User: The binder covers a patch of loops, with adjoining helix and strand, on acylphosphatase from a Saprospiraceae bacterium.

Target: MKLKGCYWKIRGKVQGVWYRASAKQEADRLGLRGHVNNEPDGSVCISVYGNAEDIKKFKVWCWNGPLNAMVESIEEEELPFIVLSDFAIHK

Starting 88-residue minibinder: SEEERARRLQNKYKRQIRQMKSFIKKQAKEIKRLGATYLIPQLREAKRIAKEAKAARKRGNLEETKELLYELGDLLDTIEEALMEAAQ

Computed backbone of the complex, before any changes:
């Protein structure tokens, strides 16, 4: 069981469509920690930490998102694992 | 098939409405915790839209359901940002 961190920059029609809150619900369901925020350029950014296999599942969810989201791309960077207590929505 | 696609879409709407209602309950608790009573009218509107979306889905009016869920999602995002500001 491998612990890791990932950073995703998600582009598309992803703001104003309940993406952040639904991402938190899915991350909580998967036992993942981290945060999600909107960026001024219209993207949504996620930092996520936890089990590598569950992060893979979460990335599949992120490509779909909530019903009215339209995801066009996800840029990924690796992050070192850190311990966090929750998955939080940030501004 | 068209029938299979319509059934899958109906199920997606049903699931998302359930998830959004759960999120509304969470926002209600946060409004109370922070004393952010000025947000109560917006929370009531969110509940009304969620009920209306459920009714539209049950009637099979998926276009109306989609439009209501778009409105609801935007409203829930707005309430959440206001709650984050109130928590500062």

How do they meet?

Expert: Binder helices 1 and 3 lie across the target loops carrying Trp18 and Leu67, with helix 3 reaching Arg20 and Ile89 through Lys91. All structures and outcomes here are computed predictions, unverified by measurement.

User: Binder Met20, in helix 1, rests on target Trp18, and Leu69, in helix 3, grazes target Asn68. What do M20R and L69N do to the strength of the complex?

Expert: They are predicted to weaken it greatly, leaving no reliable binding arrangement. Charge beside Trp18 may be costly, but either edit could be responsible.

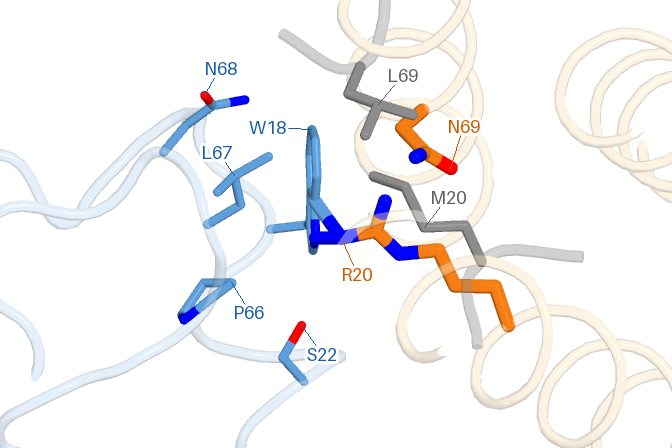
M20R and L69N near target Trp18 and Asn68, with old side chains gray, new ones orange and target residues blue. The close-ups each come from a single predicted structure, whose polar contacts are dashed; a bond that most other predictions lack is treated as absent in the text.

User: Binder Phe23, in helix 1, touches target Trp18, Ala21 and Ile89. Does F23L bind more tightly or loosely than the parent sequence?

Expert: Far more loosely in the prediction, with no dependable placement. Leucine is also hydrophobic, so the ring's size and shape probably matter for bridging these residues.

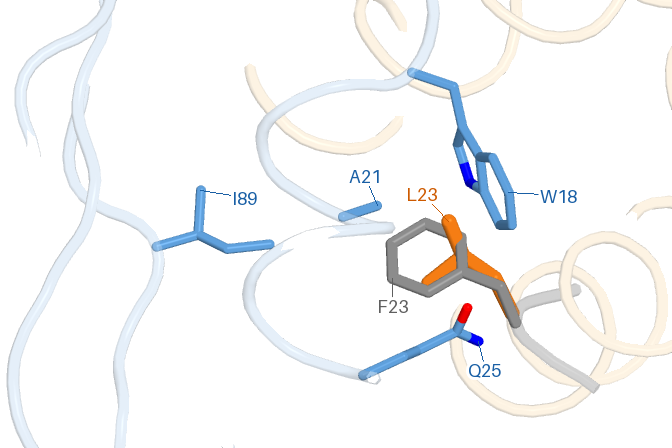
F23L beside target Trp18, Ala21 and Ile89.

User: Binder Gln16, in helix 1, touches target Pro66 and Leu67, hydrogen-bonding to the latter's backbone. Glu80, in helix 3, meets target Ile89. Should we expect Q16S with E80L to improve the binder?

Expert: No, expect a steep decline. Ser16 only brushes Leu67, probably too short for the hydrogen bond. Leu80 keeps Ile89, but binder Phe23 and Met84 lose it, and Met84 also leaves target His90. New contacts from binder Leu69 to target Leu67 and binder Asp77 to target Arg20 apparently cannot compensate.

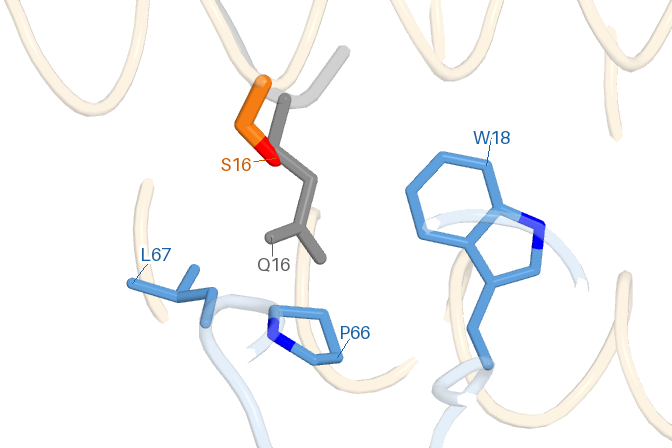
Q16S beside target Pro66 and Leu67.

User: Binder Phe23 bridges target Trp18, Ala21 and Ile89, while Glu81, in helix 3, forms a salt bridge with target Arg20. With F23I and E81F, is the complex more or less stable?

Expert: Much less stable, as modelled, and its geometry is uncertain. Losing the ring at 23, the charge pair, or both could explain it.

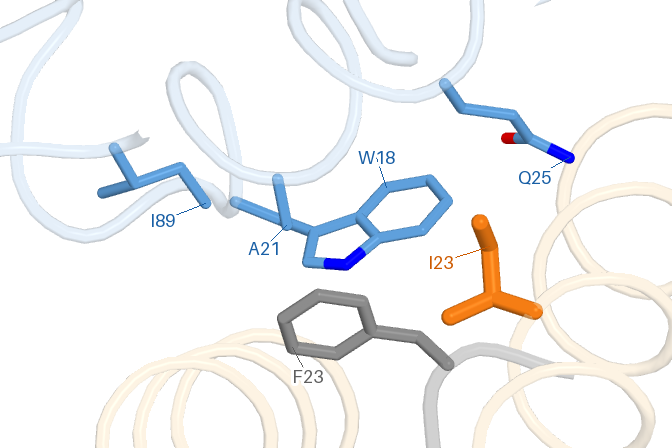
F23I beside target Trp18, Ala21 and Ile89.

User: Binder Phe23 leans on target Trp18, and Glu85, in helix 3, pairs with target Lys91. Is F23P with E85A beneficial, detrimental or neutral?

Expert: Strongly detrimental in the prediction, with no convincing complex. Proline probably distorts helix 1 besides removing the ring, and alanine cannot form a salt bridge.

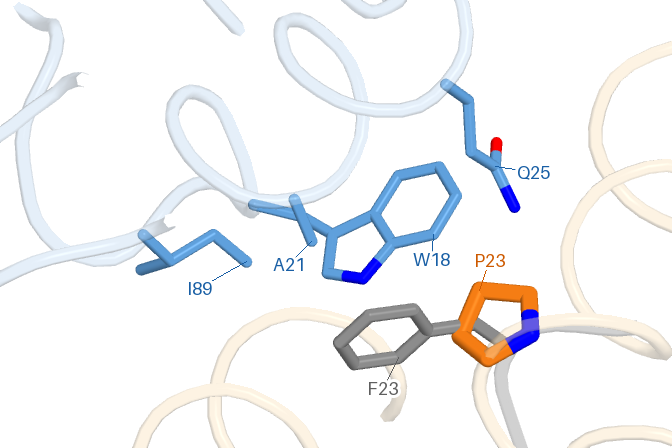
F23P, overlaid on the parent's pose, near target Trp18 and Ile89.

User: Binder Leu69 grazes target Asn68, and binder Glu80 touches target Ile89. What do L69I and E80R do to the complex?

Expert: They sharply weaken predicted binding, and placement becomes unreliable. Arginine may repel target Arg20, though isoleucine's branching could also matter.

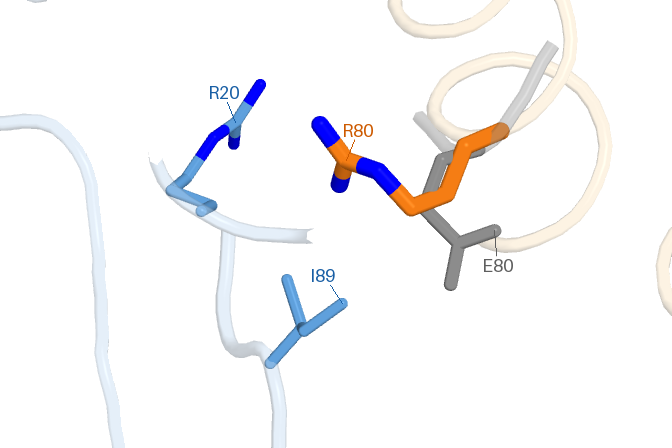
E80R near target Arg20 and Ile89.

User: Binder Glu80 and Glu85 meet target Ile89 and Lys91, respectively. Does E80R with E85F bind more tightly or loosely?

Expert: Much more loosely, by prediction, with no trustworthy contacts to inspect. Removing acids and adding a positive charge likely suits this basic patch poorly.

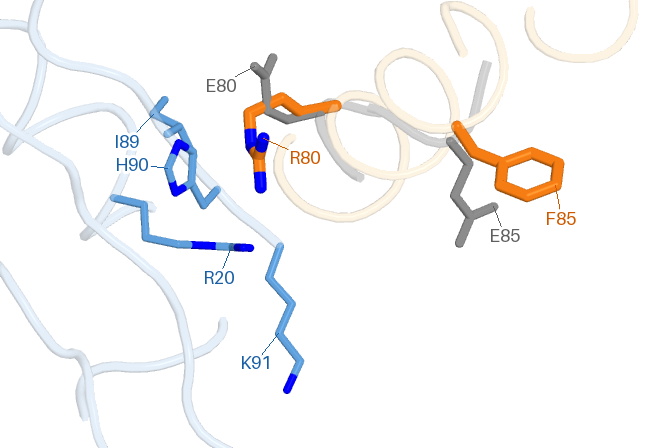
E80R and E85F near target Arg20, Ile89 and Lys91.

User: Binder Lys26, in helix 1, skims target Lys24, while binder Glu85 pairs with target Lys91. Should K26R with E85L bring improvement?

Expert: No, expect a large decline. Neither new residue holds a lasting target contact. The lost salt bridge is a plausible cause, though this design does not isolate it.

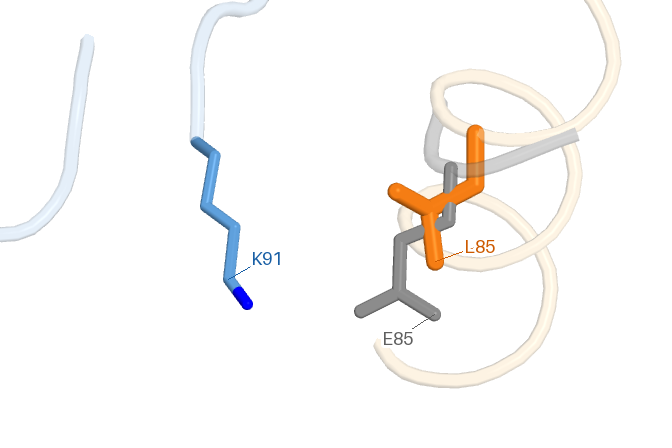
E85L near target Lys91.

User: Binder Glu81 lies against target Arg20 in a salt bridge. Would E81D make the complex more or less stable?

Expert: More stable, as computed, so E81D enters the parent sequence. Asp81 keeps the salt bridge and also touches target Lys91. The shorter acid may fit better between these basic residues.

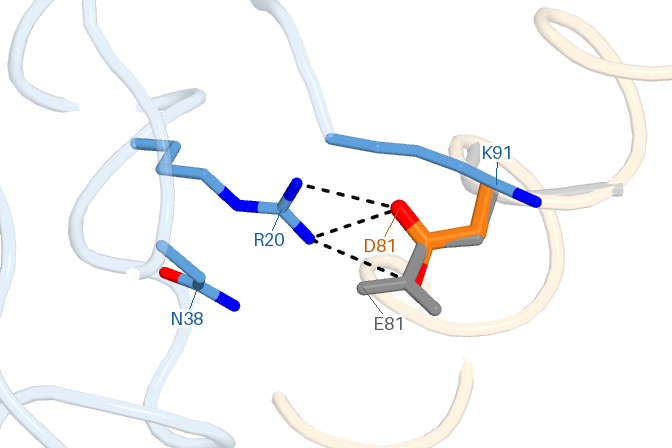
E81D beside target Arg20 and Lys91.

User: In binder helix 3, Leu76 touches target Trp18, and Asp77 hydrogen-bonds to the backbone of target Gly16, Val17 and Trp18. Choose a label for L76F with D77N.

Expert: Severely detrimental in the model, which finds no reliable fit. The loop's backbone amides probably prefer a charged carboxylate, and phenylalanine may crowd Trp18.

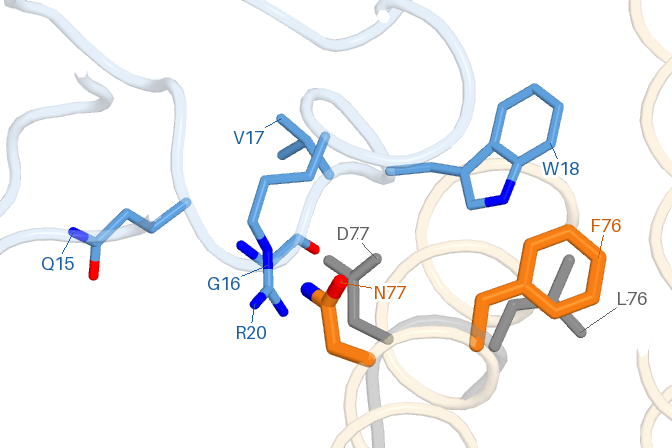
D77N and L76F, overlaid on the parent's pose, near target Gly16, Val17 and Trp18.

User: Binder Gln19, in helix 1, touches target Trp18 and hydrogen-bonds through its backbone to target Gln25. Met84, in helix 3, covers target Ile89, His90 and Lys91. What do Q19G and M84L do to binding strength?

Expert: They are predicted to increase it, and both join the parent sequence. Gly19 gives up Trp18 but keeps the backbone bond, and Leu84 retains methionine's partners. Less crowding at 19 or a snugger fit at 84 might help, but the contacts do not settle it.

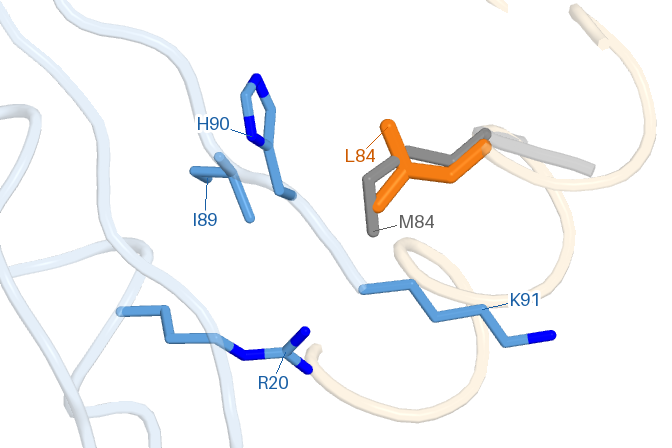
M84L beside target Ile89, His90 and Lys91.

User: Binder Gln16 now touches target Trp18, Pro66 and Leu67, while Leu68, in binder helix 3, has no regular target partner. Does Q16E with L68I bind more tightly or loosely?

Expert: Neither; predicted binding is about the same, so the parent sequence stays. Glu16 preserves those contacts and the bond to Leu67's backbone, probably because its shape resembles glutamine's. Ile68 remains unengaged, and binder Lys66 gains packing and a backbone hydrogen bond with target Asn68 without evident benefit.

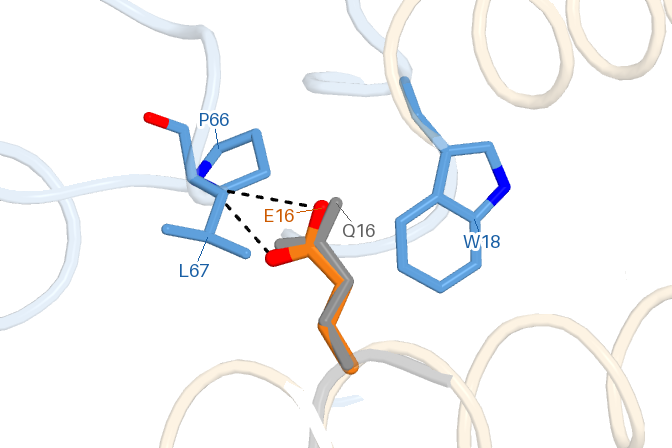
Q16E beside target Trp18, Pro66 and Leu67.

User: Binder Gly19 bonds to target Gln25, and binder Asp81 meets target Arg20 and Lys91. Should we expect G19W with D81Y to help?

Expert: No, expect a major decline, with the binder's position unresolved. Tryptophan may be too bulky here, and tyrosine gives up the charge facing Arg20.

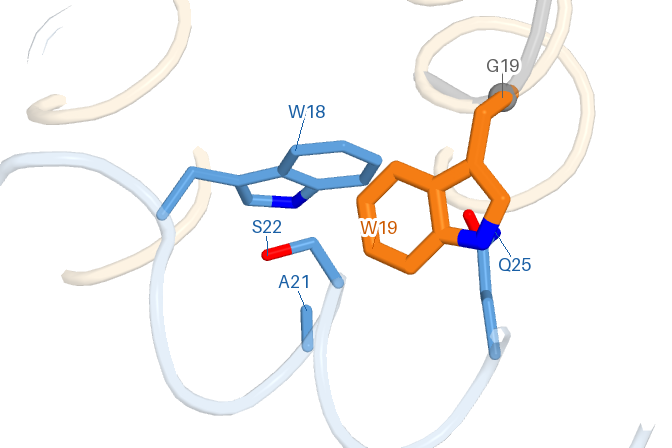
G19W, overlaid on the parent's pose, near target Trp18 and Gln25.

User: Binder Tyr13, in helix 1, rests on target Leu67, and binder Asp77 holds the target backbone from Gly16 to Trp18. Is the complex more or less stable with Y13F and D77N?

Expert: Far less stable in the prediction, with no credible arrangement. Both designs containing D77N fare badly, which points toward the lost carboxylate, although neither tests it alone.

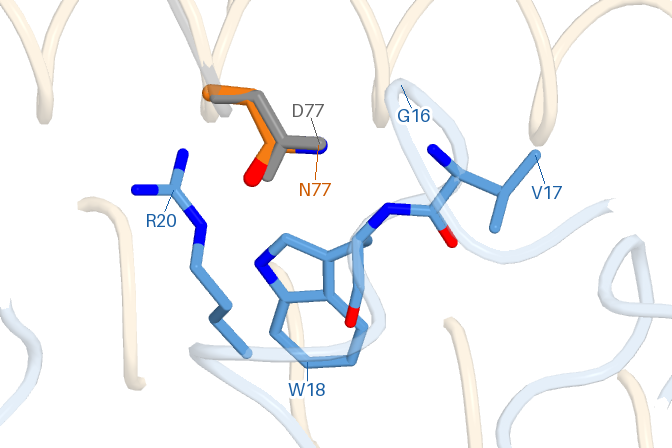
D77N, overlaid on the parent's pose, near target Gly16, Val17 and Trp18.

User: Binder Lys12, in helix 1, lies against target Leu67. Is K12R beneficial, detrimental or neutral?

Expert: Neutral, as predicted, so it is not kept. Arg12 still touches Leu67 and adds hydrogen bonds to the backbone of target Gly65 and Pro66. These may merely replace bonds to water.

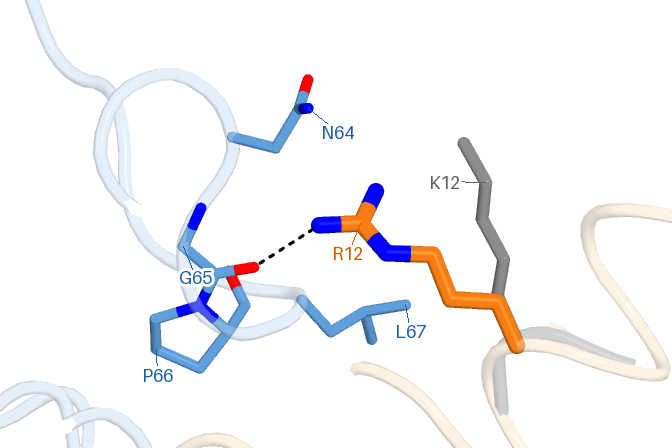
K12R beside target Gly65, Pro66 and Leu67.

User: Binder Tyr13 touches target Leu67, and Asp74, in helix 3, brushes target Gly16. What do Y13V and D74Q do to the strength of the complex?

Expert: They strengthen it in the prediction, and both are kept. Val13 still meets Leu67, and Gln74 only skims Gly16. Binder Lys12 leaves Leu67 for target Pro66 and the Gly65 backbone, while binder Lys66 gains Leu67 and binder Asp77 loses its packing against Gly16. The smaller valine may let its neighbors resettle, but neither edit can take sole credit.

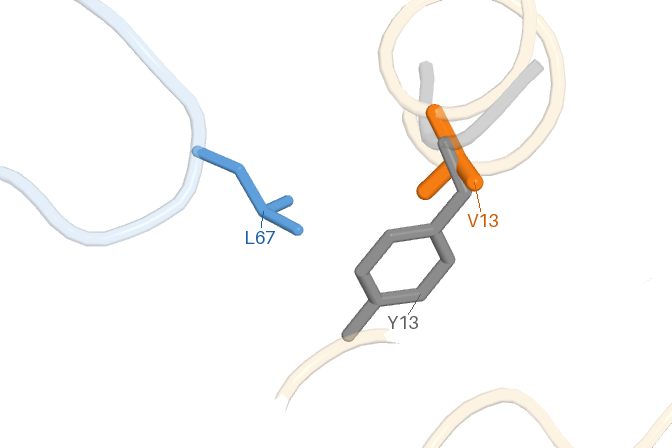
Y13V beside target Leu67.

User: Which design is best overall?

Expert: The one carrying Y13V, Q19G, D74Q, E81D and M84L. It is predicted to be far better than the start, with a confidently modelled interface.

Its sequence: SEEERARRLQNKVKRQIRGMKSFIKKQAKEIKRLGATYLIPQLREAKRIAKEAKAARKRGNLEETKELLYELGQLLDTIEDALLEAAQ

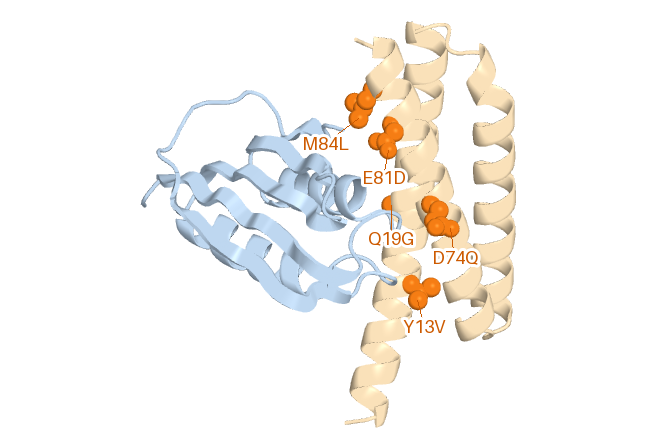
The whole final complex, with the target pale blue, the binder pale orange and side chains that differ from the start as orange spheres.

User: What does this target want from a binder?

Expert: The predictions favor hydrophobic cover for target Trp18 from binder Met20, Leu76 and the ring of Phe23. They favor acids along binder helix 3: Asp77 for the target's Gly16 to Trp18 backbone, the short Asp81 for target Arg20, Glu85 for target Lys91, and Glu80 alongside Leu84 at target Ile89. Around target Leu67, they suit glutamine or glutamate at binder position 16 and accommodate valine at 13. Glycine suffices at binder position 19.

They disfavor replacing binder Phe23, even with leucine. Less certainly, because the evidence comes from paired edits, they also disfavor positive charge at binder positions 20 or 80, serine at 16, tryptophan at 19, and removing the acids at 77, 80, 81 or 85.